Side-chain substitutions in a minibinder against a phage tail protein

The target is a phage tail protein, or possibly one domain of it, with the sequence: MAARFPLPNGSVLEIASTLGAAVAFTAITNAKPPIASATGHSLEVGDAVLITSGWAKISDRASRIGEVTSDTFALGGLDTTNTEIYTPDSGVGSVTPVETWVQISKVTGFSSSGGEQQYLTVGYLEEDDDRQFPTNRNPLSLEITVEDQPSAAYVDVVESLGETKALTVIRLKLPSGDQILYPGYVSITSSPTMERNQLMTRTISIGLSGRPLRYLAA

The starting design is a minibinder of 69 residues: SPEFEVFTKNYDTKEDRWNGMADFLKKYMSEEDLEVLRQLFDQGLYEQIAIIIDIYVPGMDAEEVQFKQ

Predicted structure:
């Protein structure tokens, strides 16, 4: 089932337009938020980053950088305190900061889909009825409906990311100044025009690579 | 966060869980939007509910919205 819901008036959607060089970290703590060690890093409070980590549960997720020192930075919004999930000393990796954003403009719709339980259907010869066994859930995705704007800068960015299958992040900026980071893989398609005198629209889809996180205004 | 325990606490029935959540969400969402959430809840589409609630309810971490099936 897809669920269409209105964004608050004054919301702004952006997609990462350029990414900076990856910043390797040599240690990461079991903490809330986890603290990564990277001597002489240039990350700043509020930077949006994509994570690569030996900890699978935070790899390919997005985070906003919290408190920094010259040699450490916090991965805001994450909780790595459970050592059964986040084995100590096994979480090293890198973060890739977003350097520039481009706005996704003329948004007319925002919806979610996925999360449905999938089943394997099996028919045994000796039984009258098929059996179903639960398997994976459908992946979660978001759909952004936009007016067709073939010359808008974000179109080239989304098309390129779709062609390269590159991990990216969409940022929703709420009227309050709060931000939500949606990490994943994007594509863009055209929706059919259903009625005369209707706007031509396209759909940007993001298949989420990790759970989105909400951050208070910087 | 104690104010968000309405989403994670144990309820005796699925209907009690919905009623507790809906009573809290009335402060942030219209009746029309709550009807959409009810449909998702009835279908067990809890991750979609979490995304929607995360947009409307300030100060809530998406990880705090967890539902028992």
């Amino acid at each position: 089932m897809a669920a269409r819901f209105p964004l608050p008036n004054g919301s702004v959607l952006e997609i990462a337009s350029t990414l900076g060089a990856a910043v390797a970290f040599t240690a990461i703590t079991n903490a809330k938020p986890p603290i990564a060690s990277a001597t002489g890093h240039s990350l700043e409070v509020g930077d949006a980053v994509l994570i690569t980590s030996g900890w699978a549960k935070i790899s390919d997720r997005a985070s906003r950088i919290g408190e920094v020192t010259s040699d450490t930075f916090a991965l805001g919004g994450l909780d790595t305190t459970n050592t059964e999930i986040y084995t100590p000393d096994s979480g090293v990796g890198s973060v890739t900061p977003v350097e520039t954003w481009v706005q996704i403009s003329k948004v007319t719709g925002f919806s979610s889909s996925g999360g449905e339980q999938q089943y394997l259907t099996v028919g045994y010869l000796e039984e009258d009825d098929d059996r179903q066994f639960p398997t994976n859930r459908n992946p979660l995705s978001l759909e952004i409906t936009v007016e067709d704007q073939p010359s808008a800068a974000y179109v080239d960015v989304v098309e390129s990311l779709g062609e390269t299958k590159a991990l990216t992040v969409i940022r929703l900026k709420l009227p309050s100044g709060d931000q939500i980071l949606y990490p994943g893989y994007v594509s863009i398609t055209s929706s059919p025009t259903m009625e005369r005198n209707q706007l031509m629209t396209r759909t940007i889809s993001i298949g989420l690579s990790g759970r989105p996180l909400r951050y208070l205004a910087a | 966060s104690p104010e968000f325990e309405v989403f994670t606490k144990n309820y005796d029935t699925k209907e009690d869980r919905w009623n507790g959540m809906a009573d809290f969400l009335k402060k942030y969402m219209s009746e029309e939007d709550l009807e959409v959430l009810r449909q998702l809840f009835d279908q067990g589409l809890y991750e979609q509910i979490a995304i929607i609630i995360d947009i409307y309810v300030p100060g809530m971490d998406a990880e705090e919205v967890q539902f028992k099936q």

The site combines strand residues of the target, including F110, S112, L140 and L172, with its N-terminal loop, which carries M1, A3, F5, P6 and P8. Binder helix 4 lays I51, I52 and I55 against this largely nonpolar surface and forms hydrogen bonds through Q48 and Y56, while the binder backbone meets target R214. Binder helix 3 lies beside target M1 and A3.

All structures and binding effects described here come from computation, and none from experiment. Each mutant is built on, and compared with, the best design so far, called the incumbent.

(1) The substitution E64D gives a mutant that is predicted to bind better. Neither acid has a stable target contact from this binder loop position, so local contacts do not explain the gain. Elsewhere, binder M29, D33 and V36 come to rest against target F5, while binder Q39 and L40 give up their packing at the target's N-terminus. The shorter side chain may act indirectly, through the seating of helix 3. This mutant becomes the incumbent.

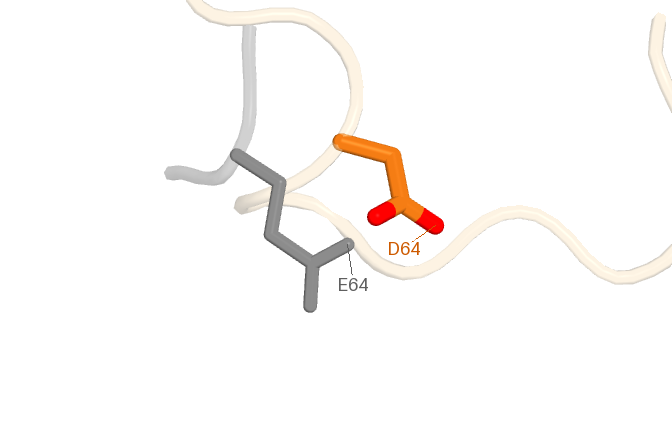
Binder E64D, with the old side chain in gray and the new in orange; target residues, blue in the close-ups, are here too distant to be drawn. Each close-up shows one of several predicted models, with close polar atoms joined by dashes; only those that persist from model to model count as bonds in the text.

(2) With V36G, the binder is predicted to bind better. The valine in helix 3 lies against target A3 and F5, which glycine only grazes. Binder I52 gains contact with target S112, and binder D54 loses a salt bridge to target R214. Glycine usually costs both packing and helix stability, so the benefit may lie in giving the binder room to settle beside the target's loop. V36G is carried forward.

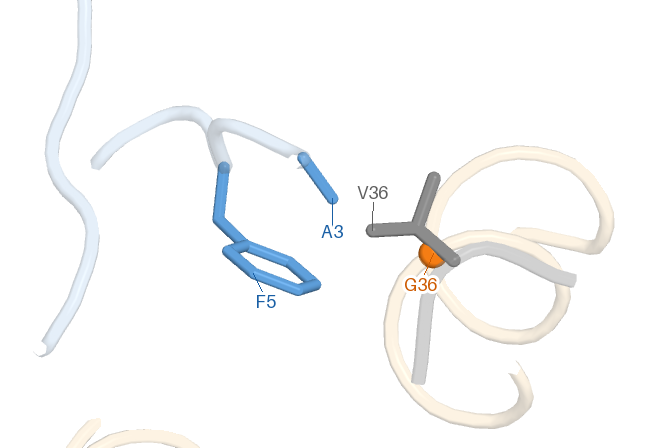
Binder V36G beside target A3 and F5.

(3) The D33W mutant is predicted to bind far worse. Tryptophan meets target F5 and P6 from helix 3, just as aspartate does. Binder Q48 gains a hydrogen bond to target S112, while binder I51 loses contact with that serine. These small shifts hardly explain so large a loss, although the bulky indole may sit awkwardly against the loop. D33 is retained.

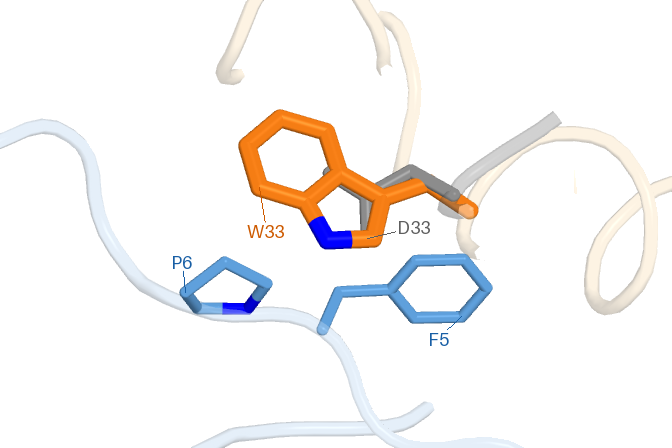
Binder D33W with target F5 and P6.

(4) D54Y leaves predicted binding about the same. The aspartate in helix 4 bonds to target R214 through its backbone. Tyrosine preserves that hydrogen bond, adds one to the arginine's backbone and spreads over target I180, P212, L213 and R214, but binder Y56 comes away from target F110. The gains and the loss may cancel, and the incumbent stands.

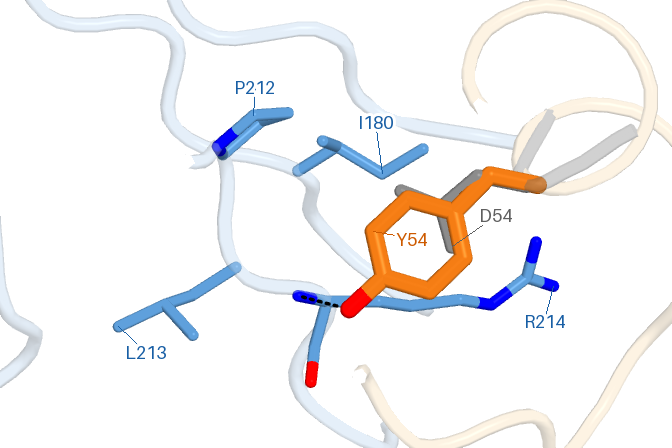
Binder D54Y with target I180, P212, L213 and R214.

(5) The E47P mutant is predicted to bind about as well as the incumbent. Both residues touch target L140 from helix 4, and no other contact changes. The carboxylate appears dispensable, and proline is probably tolerated because it falls near the start of the helix, where its missing amide hydrogen matters little. The substitution is not kept.

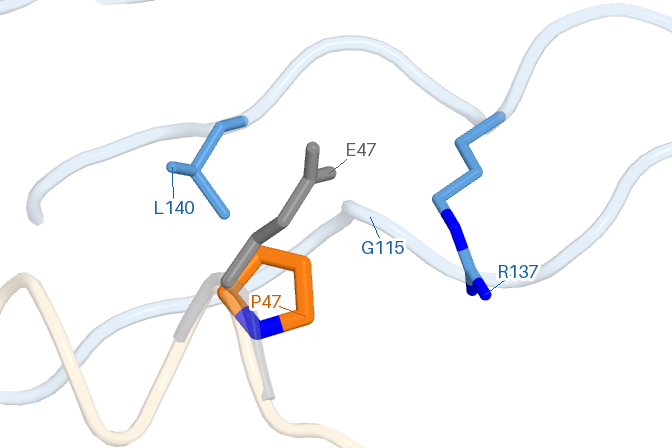
Binder E47P near target G115, R137 and L140.

(6) Q48Y yields a binder predicted to bind far worse. From helix 4, glutamine lies along target S112 and S113, hydrogen bonding to S112 through its own backbone and also to the backbone of target G114. Tyrosine instead touches target S112 and L140 and bonds to the backbone of target S141. Binder I51 gains target L142, but binder I51 and I52 both lose target S112, and binder L45 loses target E116. The ring seems unable to reproduce the glutamine's close polar fit, and Q48 stays.

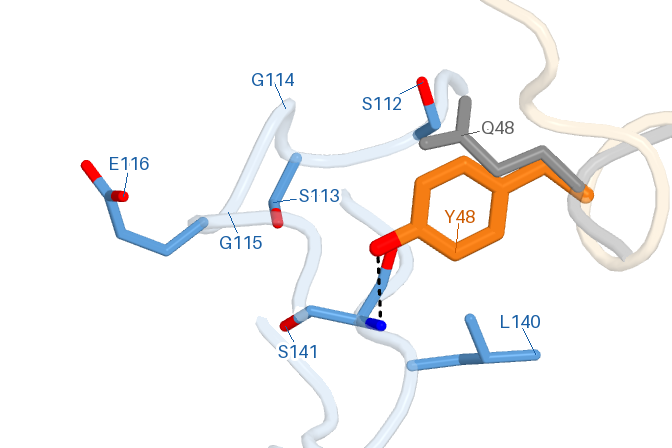
Binder Q48Y among target S112, S113, G114, L140 and S141.

(7) Together, D33M, L37F and D61Y give a mutant predicted to bind worse. In helix 3, methionine only brushes target F5 and P6, against which aspartate sits closely, while position 37 touches F5 as either residue. The loop tyrosine reaches target R214, where D61 has no lasting partner. Binder M29 also loses target F5, and binder I51 trades target S112 for L142. A looser hold on the N-terminal loop is a plausible cause, but the three effects cannot be separated, and none of the substitutions is kept.

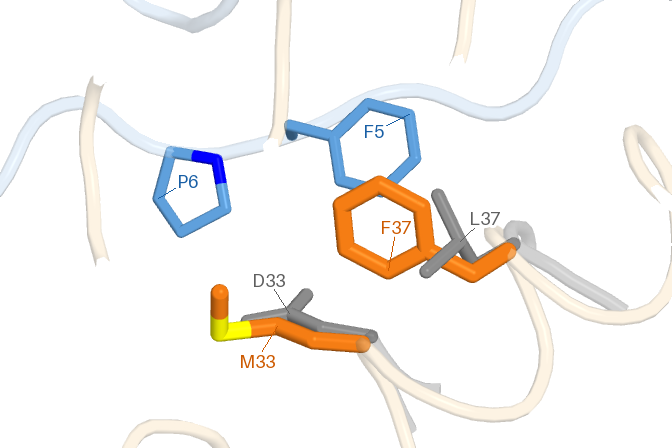
Binder D33M and L37F beside target F5 and P6.

(8) The mutant combining I51Y, I52L and G59W is predicted to bind far worse. In the incumbent's helix 4, I51 contacts target S112 and P212, and I52 contacts target F5, F110 and S112; the loop residue G59 skims target D178 and R214. The mutant cannot be placed reliably on the target, so its contacts are unknown. Crowding by the new aromatic rings is only a conjecture. The incumbent is unchanged.

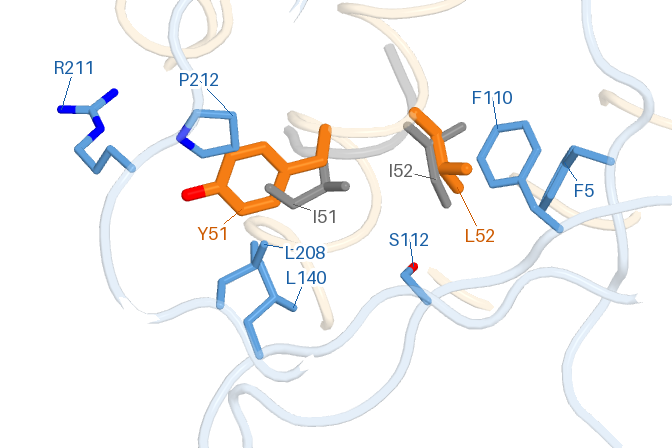
Binder I51Y and I52L with target F5, F110, S112, L140 and P212.

(9) With E47Q, I55F and A62L, the binder is predicted to bind worse. Glutamine keeps the contact with target L140. Phenylalanine, in helix 4, retains the isoleucine's contacts with target P8, F110 and L172 and adds target L7, L142 and Y182, but the backbone hydrogen bond from this position to target R214 disappears. The loop leucine covers target R211 and P212, where alanine only grazes P212, and binder D54 and E63 gain salt bridges to target R214 and R211, respectively. A more extensive interface is thus not necessarily a better one. The ring may displace the helix, although its effect is not isolated, and the set is dropped.

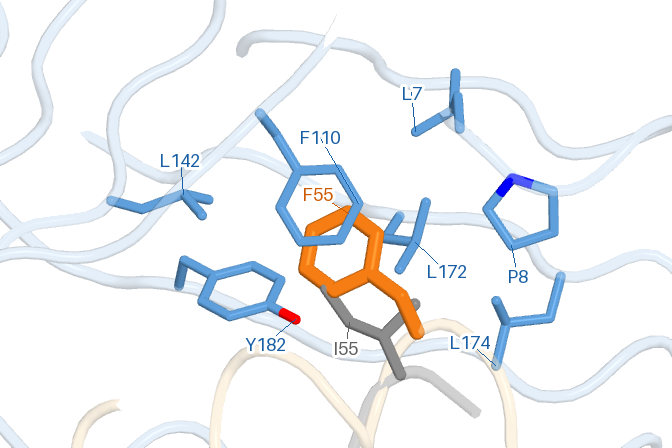
Binder I55F among target L7, P8, F110, L142, L172 and Y182.

(10) The combination of Q39E, D61E and E63F is predicted to bind better. Position 39, in helix 3, exchanges a faint contact with target A3 for one with target M1, and loop position 61 still has no stable partner. In the same loop, phenylalanine lies against target R211 and P212, whereas glutamate scarcely reaches R211, and binder D64 now forms a salt bridge with that arginine. Binder L37 loses its packing with target F5, binder I52 loses target S112, and binder V57 loses its backbone bond to target R214. An aromatic face suits proline and the aliphatic stem of arginine, which offers a plausible explanation, though no substitution is tested alone. All three enter the incumbent.

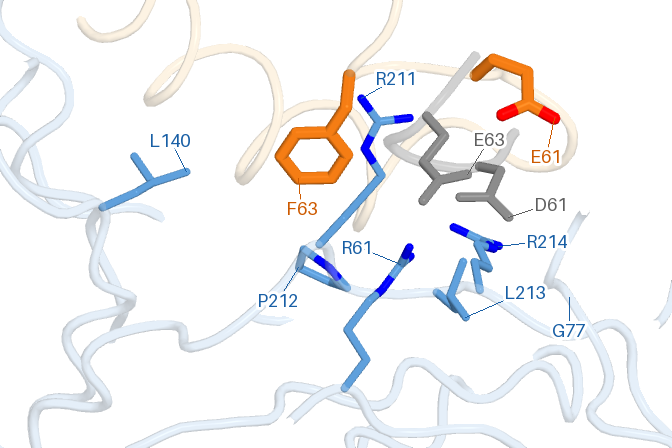
Binder E63F and D61E with target residues including R211, P212, L213 and R214.

(11) I52L on its own is predicted to bind far worse. Both isomers contact target F5 and F110 from helix 4, so the contacts do not explain the loss. Moving the branch from the beta to the gamma carbon may spoil a close fit against these rings. The substitution could also have contributed to the outcome of mutant 8. Isoleucine remains.

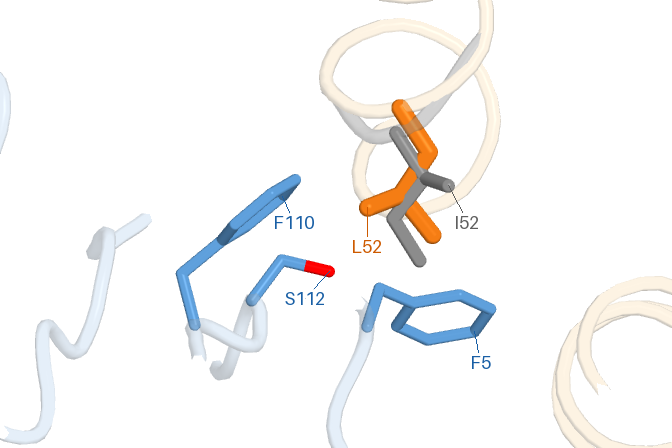
Binder I52L with target F5, F110 and S112.

(12) The mutant bearing R17K, F63M and D64E is predicted to bind worse. Position 17, in helix 2, has no persistent target contact in either form. Methionine keeps target R211 but loses P212, and the return to glutamate at 64 comes with loss of the salt bridge to R211. Packing shifts around binder L37, I51 and I52, and the backbone bonds from binder Q48 to target S112 and from binder I55 to target R214 are lost. The result is consistent with F63 and D64 working together, without proving it, and the incumbent holds.

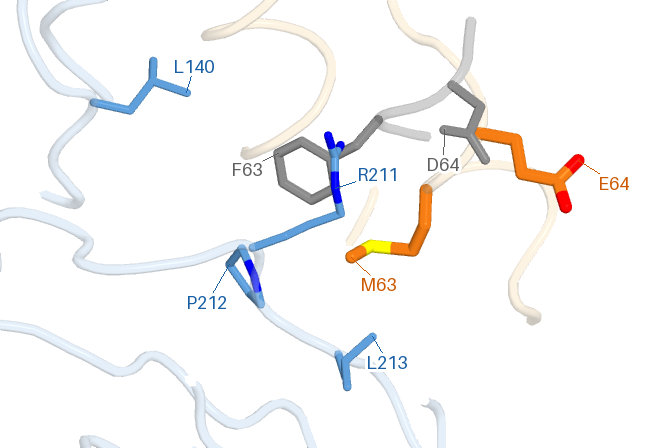
Binder F63M and D64E near target L140, R211, P212 and L213.

(13) V57Y produces a mutant predicted to bind far worse. The valine, in the loop after helix 4, makes only glancing contact with target R214, and no trustworthy bound arrangement emerges for the tyrosine mutant. Valine may matter chiefly in shaping the binder itself, and it is retained.

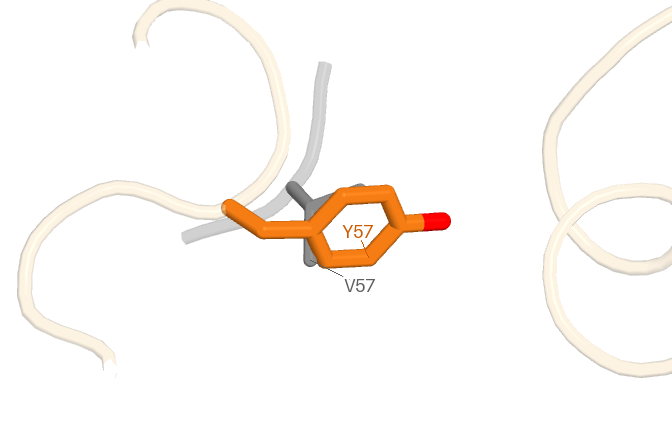
Binder V57Y, with the mutant laid onto the earlier design's pose and no target residue near enough to be drawn.

(14) The D33Q mutant is predicted to bind far worse. Glutamine keeps the aspartate's contact with target F5 but loses target P6. Binder L37 regains target F5, and a backbone bond to target R214 passes from binder I55 to V57. Since tryptophan, glutamine and the set containing methionine all fare worse, this helix 3 position may need a short side chain, a negative charge or both. D33 stays in place.

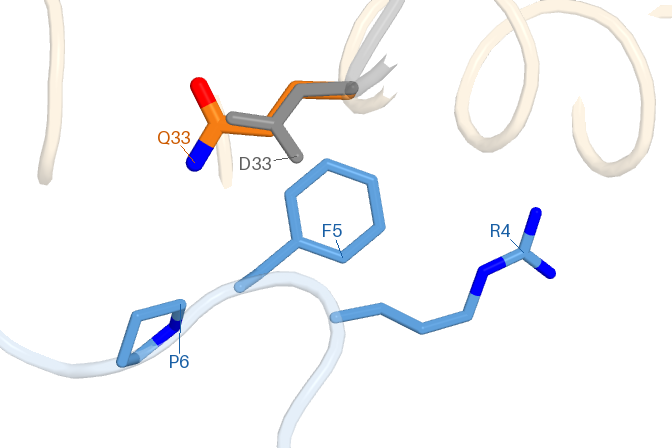
Binder D33Q with target R4, F5 and P6, the old binder being laid onto the new pose.

(15) With V57Q, the binder is predicted to bind far worse. The valine's slight contact with target R214 becomes a backbone hydrogen bond, the backbone of binder G59 bonds to target D178, and binder A62 meets target R214. However, binder I55 loses its bond to that arginine, and binder F63 leaves target R211 and P212. The loop appears to rearrange at the expense of more useful contacts, supporting a structural role for V57, which is kept.

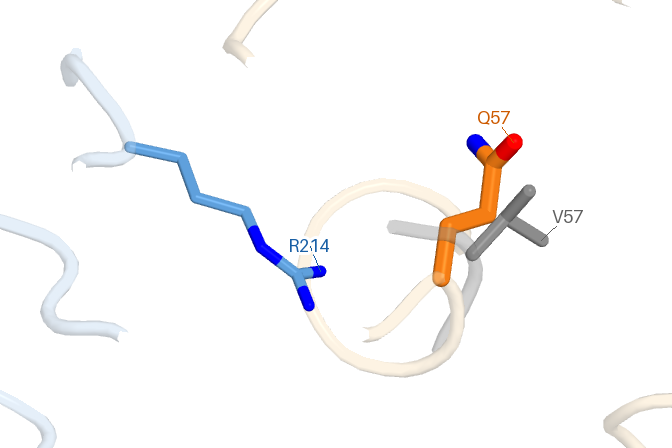
Binder V57Q beside target R214.

(16) The set D54M, I55Q and K68D is predicted to bind far worse. Methionine keeps the backbone bond to target R214 and covers the same target residues as the tyrosine of mutant 4, while loop position 68 stays out of steady contact. Glutamine at 55 still touches target F110 and L172 and bonds to target Y182, but loses target P8 and the backbone bond to target R214. Binder Q48, I51 and Y56 also lose interactions at target S112 or F110, though helix 3 gains packing with target F5 and binder E47 pairs with target R211. Burying an amide among nonpolar residues is a likely cost, but is not isolated here. The set is discarded.

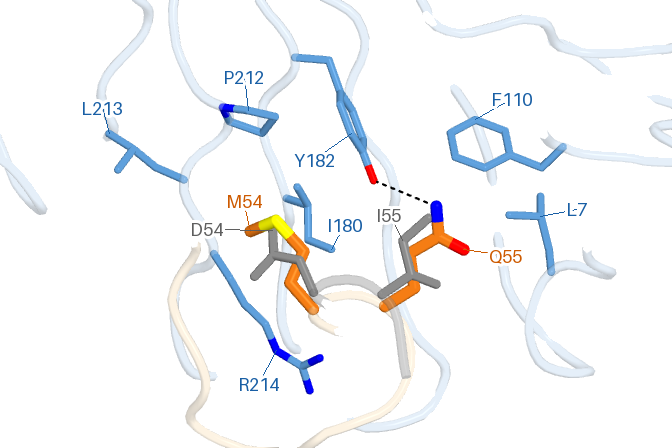
Binder I55Q and D54M with target residues including F110, I180, Y182, P212 and R214.

(17) A mutant with L37Y, E47Q and I51L is predicted to bind far worse. Position 37 in helix 3 remains at the fringe of target F5, and position 47 still meets target L140. Leucine at 51 keeps target S112 and L140 and extends to target L208 and P212, while binder M29 loses target F5. Because position 47 tolerates proline, altered shape at 37 or 51 seems the likelier cause, but the contacts do not settle the matter. The incumbent is retained.

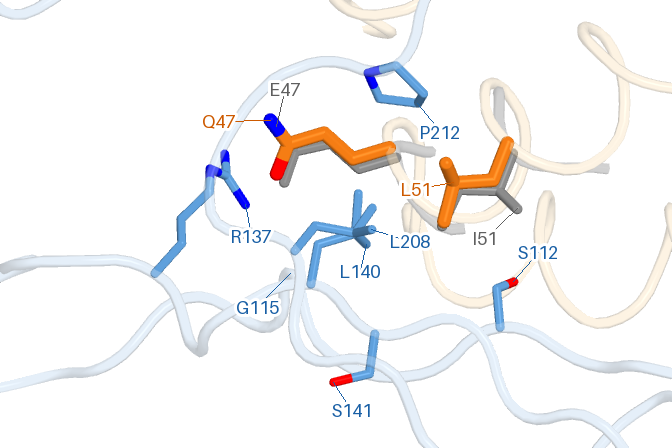
Binder I51L and E47Q with target residues including S112, L140, L208 and P212.

The best design overall is mutant 10, which carries V36G, Q39E, D61E, E63F and E64D. Its interface is modelled with confidence, and it is predicted to bind far better than the starting design.

Its sequence is: SPEFEVFTKNYDTKEDRWNGMADFLKKYMSEEDLEGLRELFDQGLYEQIAIIIDIYVPGMEAFDVQFKQ

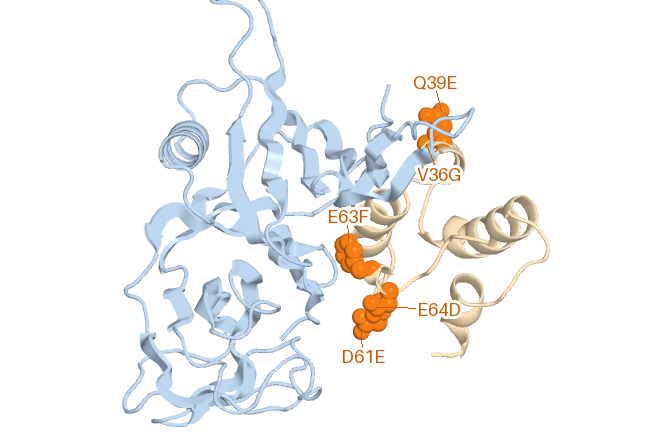
The whole final complex, with the target in pale blue, the binder in pale orange and the side chains that differ from the start as orange spheres.

For this target, the predictions favor an interface carried by binder helix 4. Glutamine at 48 supplies hydrogen bonds to target S112 and G114, and isoleucines at 51, 52 and 55 fit the surface formed by target F5, P8, F110, L140 and L172. The case for isoleucine is direct at 52 and rests on combined substitutions at 51 and 55. Binder Y56, never varied, bonds to the backbone of target P6, and the binder backbone at 54 and 55 holds target R214. Positions 47 and 54 accept proline and tyrosine, respectively, without benefit.

Around this core, the predictions favor small residues facing the target's N-terminal loop, aspartate at 33 and glycine at 36, and valine at 57 just beyond helix 4. At target R211 and P212, the favored pairing is phenylalanine at binder position 63 with aspartate at 64. The changes to avoid are longer side chains at 33 and 57, tyrosine at 48, leucine at 52 and, less certainly, reshaping 51 or making 55 bulky or polar. Added contacts tend not to improve predicted binding when they displace these interactions.